Researcher: What is the target, and what are we starting from?

Modeller: The target is the transcriptional repressor NrdR from Mycobacteriaceae, possibly one domain of it. In bacteria, NrdR represses ribonucleotide reductase genes.

Target sequence: METAVLAVVKRSGVTEPFSREKVIKGVRRACQGRQVDDDALNLLAQQVEDAVRAAGSPEVPSNEVGLAILGPLRDLDEVAYLRFASVYRSFSSAADFEREIEALRAHRGVSSA

Researcher: The binder is an antibody Fv, a VH paired with a VL. These are the starting chains, and they serve as the first baseline.

Starting design: VH: QVQLQESGPGLVKPSETLSLTCTVSGSSISKNGFHWVRQPPGKGLEGLGVINKKGEAYYNSALMSRVTISKDNSKSQVSLKMSSLTAADTAVYYCARADKGITASVWGQGTTVTVSS VL: DIQMTQSPSSLSASLGDRVTISCSASQGFLDDLNWYQQKPDGTVKLLIYYDDKLYSGVPSRFSGSGSGTDYTLTISSLQPEDIATYYCQQDFDDILTFGGGTKLEIK

The two are predicted to dock like this:
């Protein structure tokens, strides 16, 4: 049940195949100190793969993989989301965190269960 | 067998421009990215920048105003230029090749540059 | 800004000892962590890539591991040729970013 090969491309020109395992590893790093369900991580990795493949290109810039993780991660764990977002949206100040916290509250109001 | 060899002046004066060349033998370089790395005496390794296979260069933000990296596929050479040298730029300079998912798998032997009056 | 913290800065151990070197990479969640060996003559070689994969030709006594932002390089049984300085590295923003190094010596 193999799909077409998707390559992740760094600015250096280094390429590697897209890997759900690598997505899961990166999210676990952001979730250090948090309780994270393995089944939730597998679902997140599937969601990320589906999102990056939806663009239709055989190659994806590596930073776009990081950006694709943000949505599913926000739904999984808001603290891990903030850690991840601080890197992939290049936060430089407390104001950046404040904007993201406000966005989380707005998102929670829409998607609250 | 791929080999990288750095070359350039061993001694340069402050305020001048350093020019180094990494010559690659045993392979063409058209499909590879290359890094420049330096090591001041008694200190650790410091990445200076990278040039990808398309010839696009990216630089260490602390140095980007002074550093230029270029690649000449026909000569199998990667070049480093660094302007406005000071004594702090004294170091061993290395080039390293990126290949197939491995960012710096093959290194040159390094060349020593001393910046002194 | 972003830093890789490596410890200890130097280490003395006996032949045959198990040696562990630590690296903290607090950011760079999707960037793989690599380990390099620099011999006293300046020669630099890749040991470990993708956090824990052994590079071709590297002895199996070397291993890498990571949990969250903390990574270790382990030498299971120290040999004389392992005298070197060891660096952890990530290609954050596509620039090679190195830890401060760990100089390993024989007692």
């Amino acid at each position: 049940m193999e799909t077409a090969v998707l390559a992740v491309v760094k600015r250096s020109g280094v390429t590697e195949p897209f890997s759900r395992e690598k997505v899961i590893k990166g999210v676990r790093r952001a979730c250090q100190g948090r309780q994270v369900d393995d089944d939730a991580l597998n679902l997140l990795a599937q969601q990320v793969e589906d999102a990056v493949r939806a663009a239709g290109s055989p190659e994806v810039p590596s930073n776009e993989v990081g950006l694709a993780i943000l949505g599913p991660l926000r739904d999984l764990d808001e603290v891990a989301y903030l850690r991840f977002a601080s890197v992939y949206r290049s936060f430089s100040s407390a104001a950046d965190f404040e904007r993201e916290i406000e966005a989380l509250r707005a998102h929670r109001g829409v998607s609250s269960a | 067998q791929v080999q990288l060899q750095e070359s350039g002046p061993g001694l340069v004066k402050p305020s001048e421009t350093l020019s180094l060349t990494c010559t690659v033998s045993g392979s063409s370089i058209s499909k590879n990215g290359f890094h420049w790395v330096r090591q001041p005496p008694g200190k650790g390794l410091e990445g200076l920048g990278v040039i990808n296979k398309k010839g696009e260069a990216y630089y260490n933000s602390a140095l980007m105003s002074r550093v230029t990296i270029s690649k000449d596929n026909s000569k199998s050479q990667v070049s480093l230029k660094m302007s406005s040298l000071t004594a702090a730029d004294t170091a061993v300079y290395y080039c390293a090749r990126a290949d197939k998912g491995i960012t710096a798998s093959v290194w040159g032997q390094g060349t020593t540059v001393t910046v002194s009056s | 800004d972003i830093q890789m913290t490596q410890s200890p800065s130097s280490l003395s151990a006996s032949l045959g000892d198990r040696v562990t070197i630590s690296c903290s990479a607090s950011q760079g969640f999707l960037d793989d962590l690599n380990w390099y060996q620099q011999k006293p003559d300046g020669t630099v070689k890749l040991l470990i890539y993708y956090d824990d994969k052994l590079y071709s030709g590297v002895p199996s006594r070397f291993s890498g591991s990571g949990s969250g932002t903390d990574y270790t390089l382990t030498i299971s049984s120290l040999q004389p040729e392992d005298i070197a300085t060891y660096y952890c590295q990530q290609d954050f923003d596509d620039i090679l970013t190195f830890g401060g190094g760990t100089k390993l010596e024989i007692k």

Modeller: Residue numbers simply run along each chain as shown, not by an antibody scheme. Both the structures and the effects on binding described here come from computational prediction; none has been measured at the bench.

Researcher: What does the site look like?

Modeller: It has two parts. One is a strand and loop stretch of the target, Lys10 to Pro17, rich in polar and charged groups. The other is a helical surface where greasy residues such as Val65, Ile69, Phe84 and Val87 sit among basic ones: Lys22, Lys25, Arg29 and Arg83. In the starting model, VH mostly meets the first part, while VL reaches both.

Researcher: Take CDR-L3 first. What does a mutant with VL Asp93 to Asn and VL Asp94 to Tyr do?

Modeller: This mutant is expected to reduce affinity, so the baseline stays. In the baseline, VL Asp94 forms a salt bridge with the target's Arg11 and hydrogen-bonds to its backbone, while VL Asp93 only grazes that arginine. With both swaps, the model finds no reliable placement for the antibody. Tyrosine has no negative charge to offer Arg11, which probably matters, but the pair can't be split from this result.

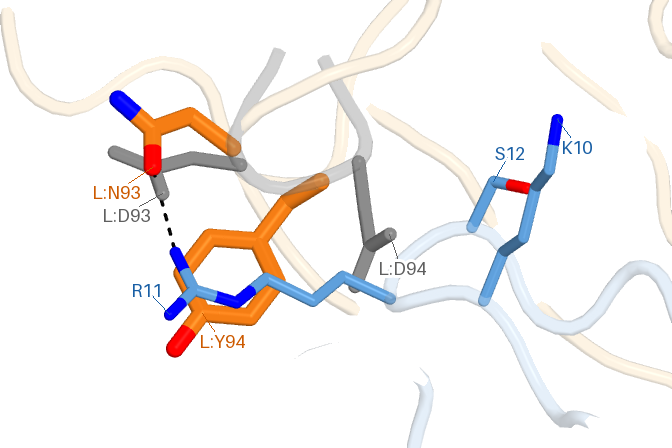
Close-up of VL Asp94 to Tyr and VL Asp93 to Asn, with the old side chains gray, the new ones orange and the target's Lys10, Arg11 and Ser12 blue. Here and below, any dashes link polar atoms that lie close in one sampled model; the description keeps to bonds found in a majority of the models.

Researcher: Next, VH Val50 to Gly in CDR-H2 together with VH Thr103 to Ala in CDR-H3?

Modeller: Affinity is expected to stay about the same, and the baseline is kept. VH Val50 rests against the target's Ser12, and glycine has no side chain to do so. Residue 103 touches the target's Val14 only lightly, before and after. A hydrogen bond from VL Tyr50 to the target's Glu16 also disappears. The contacts given up are probably small ones.

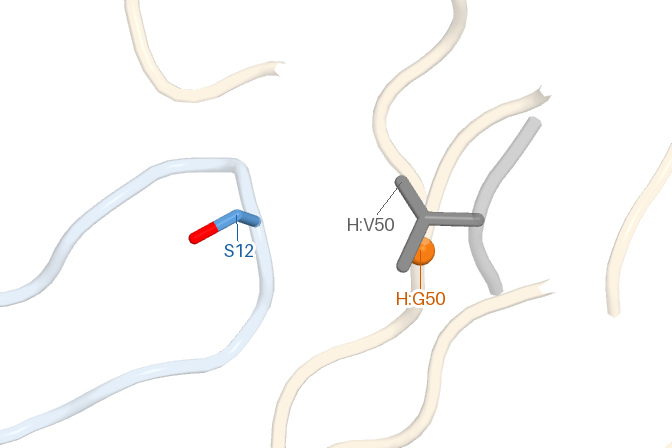
Close-up of VH Val50 to Gly beside the target's Ser12.

Researcher: What if CDR-H3 gets bigger side chains instead, with VH Lys100 to Arg and VH Thr103 to Trp?

Modeller: Again, affinity is expected to be roughly unchanged, and the baseline doesn't move. VH Trp103 now lies against the target's Lys10, Ser12 and Val14, where threonine made only slight contact with Val14. VH Arg100 keeps the light touch on Thr15 that lysine had and adds Val14 and Pro17. So there is more contact without a predicted benefit, and the contacts don't say why.

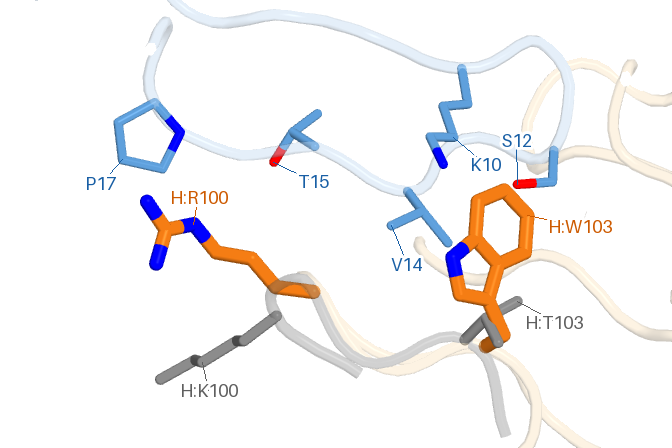
Close-up of VH Thr103 to Trp and VH Lys100 to Arg near the target's Lys10, Ser12, Val14, Thr15 and Pro17.

Researcher: Then VH Tyr58 to Phe in CDR-H2, combined with VL Asp32 to Pro in CDR-L1?

Modeller: That double swap is expected to reduce affinity, and the baseline stands. VH Tyr58 packs against the target's Arg11. VL Asp32 pairs with the target's Lys22, although it also sits close to Glu16, which carries the same negative charge. The mutant has no dependable pose. Proline has no polar side chain for Lys22, a likely part of the problem, but the phenylalanine swap may contribute too.

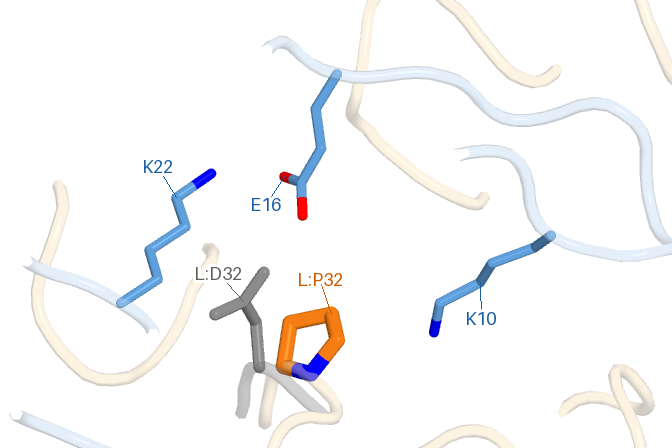
Close-up of VL Asp32 to Pro near the target's Lys10, Glu16 and Lys22.

Researcher: One position earlier in CDR-L1, what about VL Asp31 to Pro alone?

Modeller: It is expected to reduce affinity, and here a single swap is responsible. The baseline is unchanged. VL Asp31 uses its backbone to hydrogen-bond to the target's Arg29; with proline, no confident complex emerges. Proline's rigid ring probably doesn't suit this stretch of the loop.

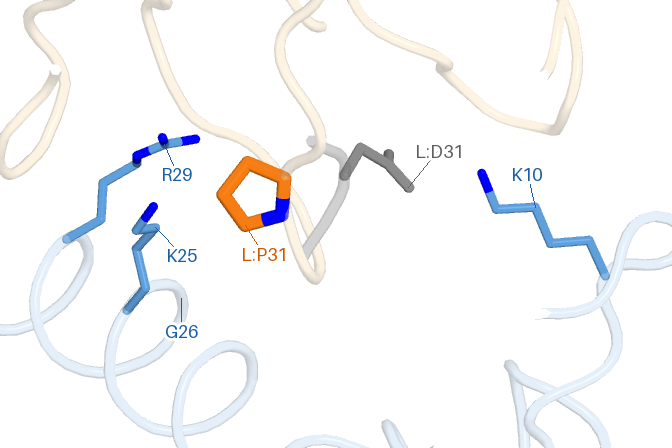
Close-up of VL Asp31 to Pro near the target's Lys10, Lys25, Gly26 and Arg29.

Researcher: And VL Phe29 to Ile in CDR-L1 with VL Asp51 to Glu in CDR-L2?

Modeller: This mutant is expected to reduce affinity by a wide margin, so the baseline remains. VL Phe29 is buried among the target's Gly26, Arg29, Ala30, Arg83, Phe84 and Val87. VL Asp51 makes salt bridges with Lys25 and Arg29. Once both are changed, the predicted pose is lost. Isoleucine lacks the flat aromatic ring, which may leave that pocket poorly filled. Glutamate keeps the charge on a longer side chain, and its share of the loss is unknown.

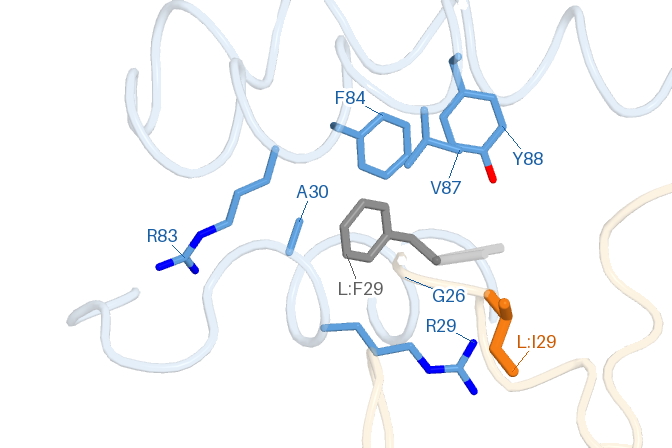
Close-up of VL Phe29 to Ile, laid onto the earlier design's pose, among the target's Gly26, Arg29, Ala30, Arg83, Phe84, Val87 and Tyr88.

Researcher: What does VH Val50 to Gly do by itself?

Modeller: It is expected to leave affinity about where it was, and the baseline is retained. The valine's contact with the target's Ser12 goes, but VH Tyr58 now packs on that serine. A few VL contacts fade, including VL Phe92 against the target's Val87. The neighbouring tyrosine perhaps makes up for the missing side chain.

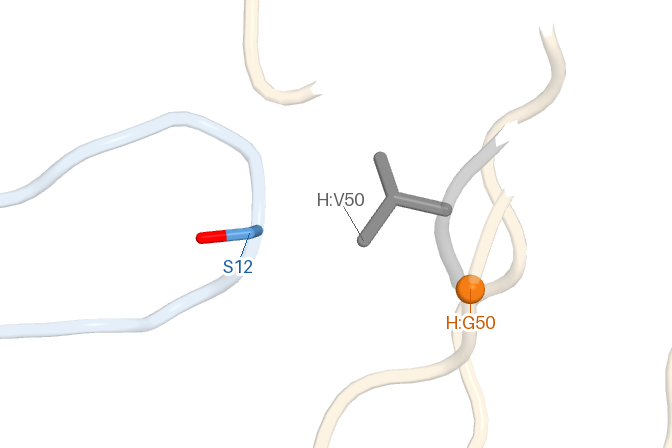
Close-up of VH Val50 to Gly beside the target's Ser12.

Researcher: Back to CDR-L1 and CDR-L3: VL Phe29 to Tyr plus VL Asp93 to Asn?

Modeller: Together they are expected to enhance affinity, and this mutant becomes the baseline. VL Tyr29 keeps every contact phenylalanine had, including the backbone hydrogen bond to the target's Arg29. VL Asn93 brushes Arg11, Val87 and Ser90, and VL Asp94 gains a hydrogen bond to Ser62. There are losses as well: hydrogen bonds from VH Asn52 to Arg11, VH Gly101 to Thr15 and VL Tyr50 to Glu16. Keeping an aromatic ring at VL 29 probably preserves the packing, but the contacts don't show which swap brings the gain.

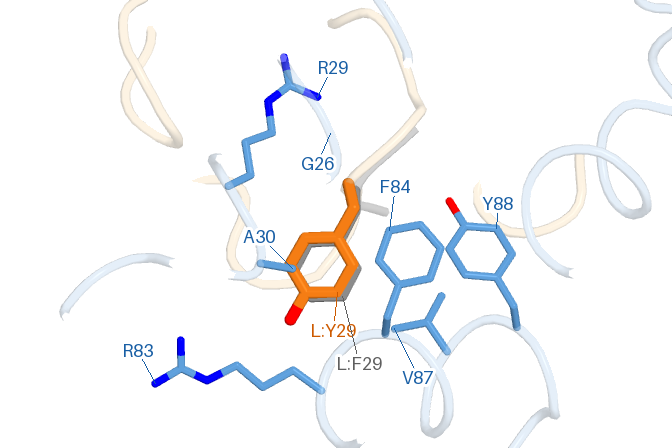
Close-up of VL Phe29 to Tyr among the target's Gly26, Arg29, Ala30, Arg83, Phe84, Val87 and Tyr88.

Researcher: On that new baseline, how about VL Tyr50 to Leu in CDR-L2 with VL Asp94 to Thr in CDR-L3?

Modeller: The pair is expected to reduce affinity strongly, and the baseline holds. VL Asp94 packs on the target's Lys10 and Arg11 and hydrogen-bonds to Ser62 and to the backbone of Arg11. VL Tyr50 makes only light contact with Thr15 and Glu16. The mutant yields no trustworthy pose. Threonine is polar but uncharged, a likely poor exchange beside two basic residues, though leucine may also play a part.

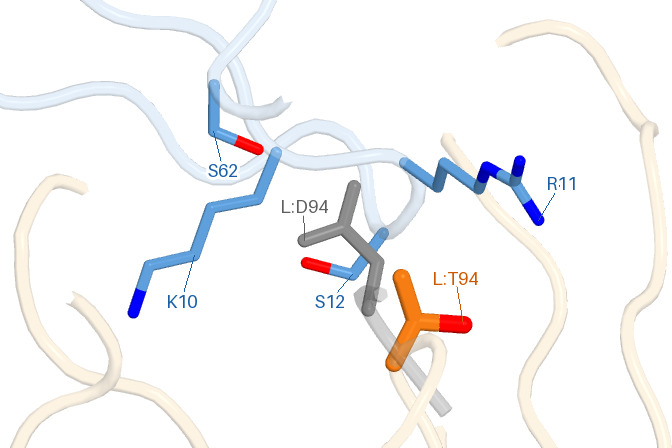
Close-up of VL Asp94 to Thr near the target's Lys10, Arg11, Ser12 and Ser62.

Researcher: And VL Asp94 to Tyr, this time with VH His35 to Gln in CDR-H1?

Modeller: A large drop results: the mutant is expected to reduce affinity, and the baseline is not replaced. VH His35 only skims the target's Ser12, whereas VL Asp94 has the richer set of contacts just described. Neither new side chain can be placed with confidence. Tyrosine again removes the negative charge facing Lys10 and Arg11, the likelier cause, but the glutamine swap isn't tested separately.

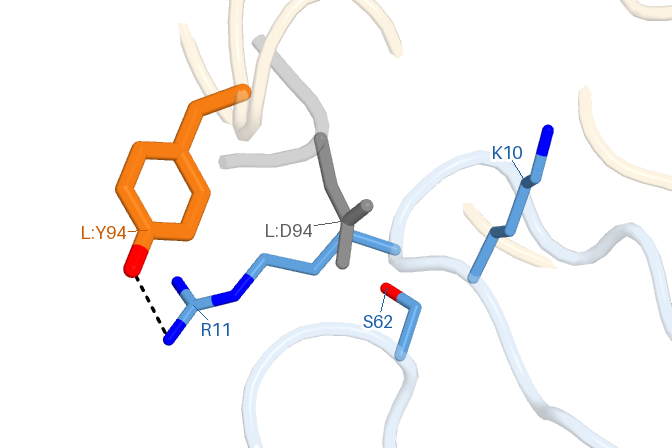
Close-up of VL Asp94 to Tyr near the target's Lys10, Arg11 and Ser62.

Researcher: What about VL Tyr29 to Lys in CDR-L1 with VL Asp91 to Tyr in CDR-L3?

Modeller: This is expected to reduce affinity greatly, so the baseline carries on. VL Tyr29 fills the pocket around the target's Phe84 and Val87, and VL Asp91 forms a salt bridge with Lys10. With the swaps, the complex is no longer predicted reliably. Lysine puts a positive charge near the target's Arg29 and Arg83, while tyrosine at VL 91 takes away a negative one opposite Lys10. Either could hurt, and the result doesn't separate them.

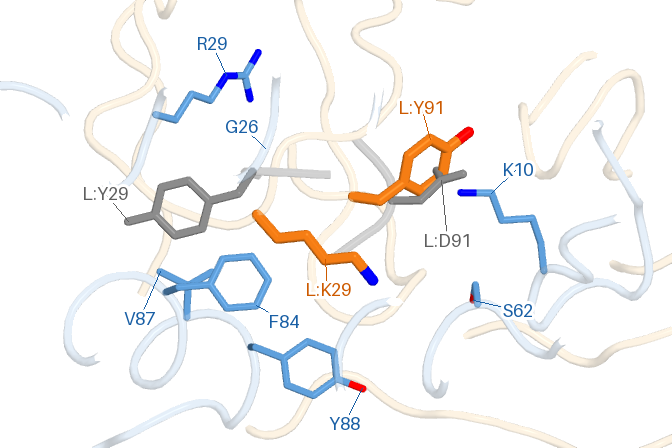
Close-up of VL Tyr29 to Lys and VL Asp91 to Tyr near the target's Lys10, Gly26, Arg29, Ser62, Phe84, Val87 and Tyr88.

Researcher: Staying in CDR-L1, VL Leu30 to Phe and VL Asp32 to His?

Modeller: The combination is expected to reduce affinity by a large amount, and the baseline survives. VL Leu30 nestles against the target's Val65, Ile69, Phe84 and Tyr88, with backbone hydrogen bonds to Lys22 and Tyr88. VL Asp32 has its salt bridge with Lys22. Neither replacement has a dependable position. Phenylalanine may be too bulky for leucine's place, and histidine is a doubtful partner for a lysine; the two effects stay entangled.

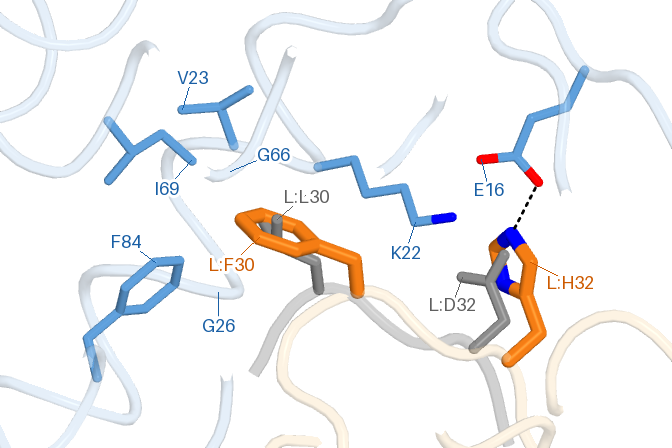
Close-up of VL Leu30 to Phe and VL Asp32 to His near the target's Glu16, Lys22, Val23, Gly26, Gly66, Ile69 and Phe84.

Researcher: Can CDR-L1 take a small side chain, VL Gly28 to Ser?

Modeller: Not according to the prediction: this single swap is expected to reduce affinity, and the baseline stays put. VL Gly28 hydrogen-bonds through its backbone to the target's Arg29, and serine keeps only a faint touch there. VL Gln27 and VL Phe92 also lose their packing on Val87. A new salt bridge from VL Asp31 to Lys10 doesn't offset this. Even a small added side chain probably disturbs the loop.

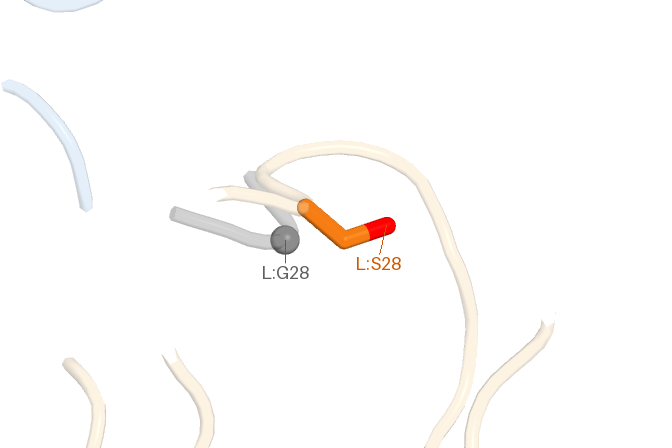
Close-up of VL Gly28 to Ser, with no target residue close enough to be drawn.

Researcher: Then VL Tyr29 to Arg, with VH Asp99 to Ser in CDR-H3?

Modeller: Expected to reduce affinity, this mutant leaves the baseline in place. Arginine at VL 29 keeps the backbone hydrogen bond to the target's Arg29 and some packing on Val87, but it gives up Gly26, Ala30, Arg83 and Phe84. VH Asp99 has just a slight contact with Val14, which serine loses. A positive side chain is probably a poor fit among the target's own arginines, although the VH swap could add to the loss.

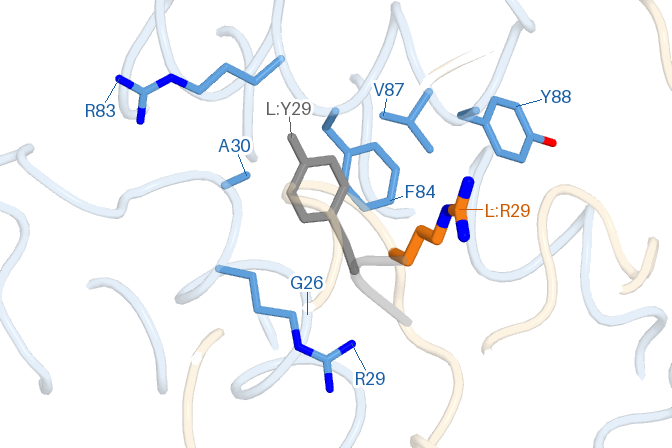
Close-up of VL Tyr29 to Arg among the target's Gly26, Arg29, Ala30, Arg83, Phe84, Val87 and Tyr88.

Researcher: And VH Ala98 to Asn in CDR-H3 with VL Asp32 to Asn in CDR-L1?

Modeller: This mutant is expected to enhance affinity and takes over as the baseline. VL Asn32 hydrogen-bonds to both Glu16 and Lys22 of the target, and VH Asn98 packs on Val14, which alanine only touched. The hydrogen bond from VH Asn52 to the backbone of Arg11 returns too. Asparagine stays polar without aspartate's charge, so it probably sits more easily beside Glu16. How much each swap contributes is unresolved.

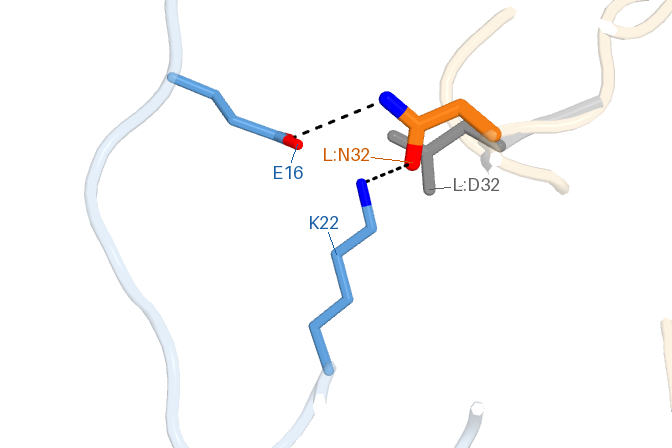
Close-up of VL Asp32 to Asn between the target's Glu16 and Lys22.

Researcher: With that as the baseline, VH Tyr58 to Leu in CDR-H2 and VL Asp91 to Asn in CDR-L3?

Modeller: Far from helping, the two are expected to reduce affinity heavily; the baseline is unaffected. VH Tyr58 packs on the target's Arg11, and VL Asp91 holds Lys10 through a salt bridge. The mutant's pose can't be trusted. Asparagine lacks the charge to pair with Lys10, and leucine lacks tyrosine's ring, so both are plausible culprits.

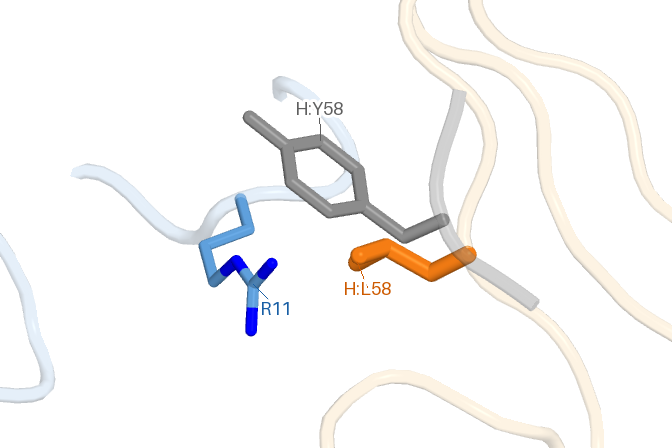
Close-up of VH Tyr58 to Leu near the target's Arg11.

Researcher: How does VH Gly101 to Thr in CDR-H3 fare alone?

Modeller: It is expected to enhance affinity, and the mutant becomes the baseline. Threonine itself touches the target's Val14 and Thr15 as lightly as glycine did. The change appears next door, where VH Lys100 gains a backbone-to-backbone hydrogen bond with Thr15. Meanwhile VL Asp31 loses its salt bridge with Lys10. Perhaps threonine steadies the loop, but the contacts only hint at that.

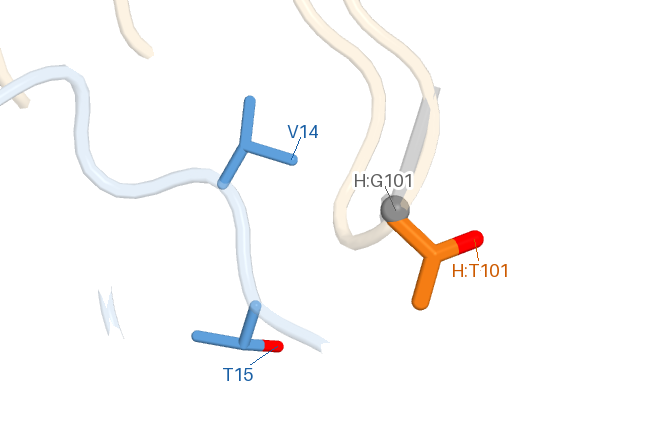
Close-up of VH Gly101 to Thr near the target's Val14 and Thr15.

Researcher: And VL Asp31 to Tyr in CDR-L1 with VL Phe92 to Asp in CDR-L3?

Modeller: Together these are expected to enhance affinity, and the mutant replaces the baseline. VL Tyr31 packs on the target's Arg29 and hydrogen-bonds to it through both side chain and backbone, where aspartate made only light contact. VL Asp92 gives up a weak touch on Val87 and gains a backbone hydrogen bond to Lys10. In exchange, VL Asn32 loses its hydrogen bond to Lys22, and VL Asp51 its salt bridge with Arg29. Tyrosine's larger polar, aromatic side chain probably suits Arg29, but the gain belongs to the pair.

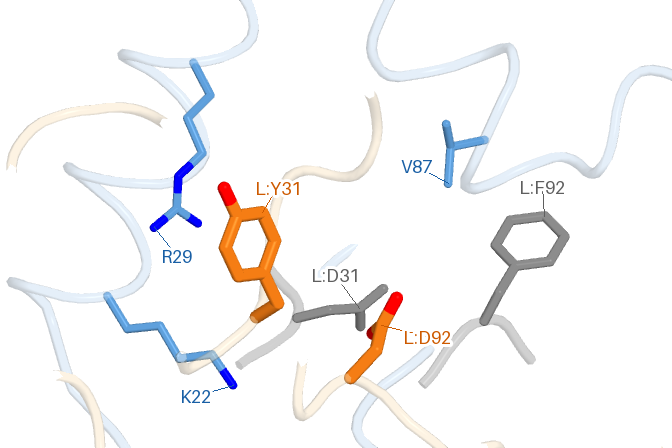
Close-up of VL Asp31 to Tyr and VL Phe92 to Asp near the target's Lys22, Arg29 and Val87.

Researcher: So which design is the overall best?

Modeller: That last mutant is. It carries VH Ala98 to Asn and Gly101 to Thr, and VL Phe29 to Tyr, Asp31 to Tyr, Asp32 to Asn, Phe92 to Asp and Asp93 to Asn. Its affinity is expected to be far better than the starting design's, and its pose is predicted with confidence.

Final design: VH: QVQLQESGPGLVKPSETLSLTCTVSGSSISKNGFHWVRQPPGKGLEGLGVINKKGEAYYNSALMSRVTISKDNSKSQVSLKMSSLTAADTAVYYCARNDKTITASVWGQGTTVTVSS VL: DIQMTQSPSSLSASLGDRVTISCSASQGYLYNLNWYQQKPDGTVKLLIYYDDKLYSGVPSRFSGSGSGTDYTLTISSLQPEDIATYYCQQDDNDILTFGGGTKLEIK

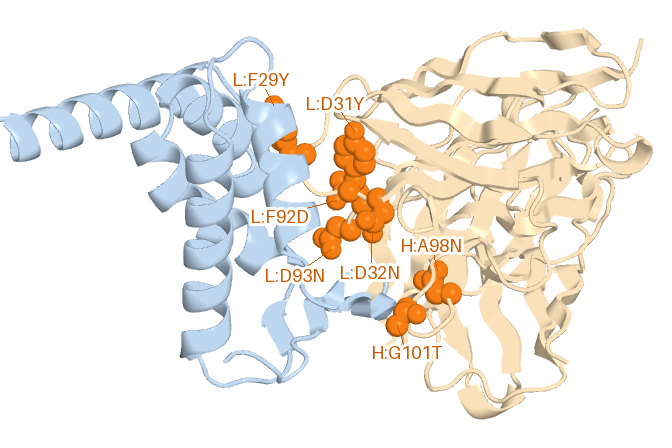
The whole final complex, with the target pale blue, the binder pale orange and the side chains that differ from the start shown as orange spheres.

Researcher: What does this target want from a binder?

Modeller: The predictions favor an aromatic ring at VL 29, set in the helical pocket around Phe84 and Val87. Tyrosine and phenylalanine both fit there; isoleucine, lysine and arginine all appear in mutants with reduced predicted affinity, each alongside another swap. Next to it, leucine at VL 30 looks worth keeping, on the evidence of one double swap.

Researcher: And the charged positions?

Modeller: The predictions favor aspartates at VL 91 and VL 94, facing the target's Lys10 and Arg11. Every mutant that replaces either one is predicted to bind worse, though always with a second change. VL Asp51, facing Lys25, is best kept on thinner evidence. At VL 32, between Glu16 and Lys22, uncharged, polar asparagine looks better than proline or histidine.

Researcher: What about the rest of the loops?

Modeller: Glycine at VL 28 and the avoidance of proline at VL 31 rest on single swaps, so those lessons are clearer. Tyrosine at VL 31 looks favorable against Arg29. In VH, Tyr58 seems worth keeping against Arg11, and threonine at 101 helps by itself in the predictions. VH Val50 tolerates glycine, so it is a less pressing place to look for gains. Extra bulk at VH 103 brings no predicted benefit either: more contact isn't automatically better.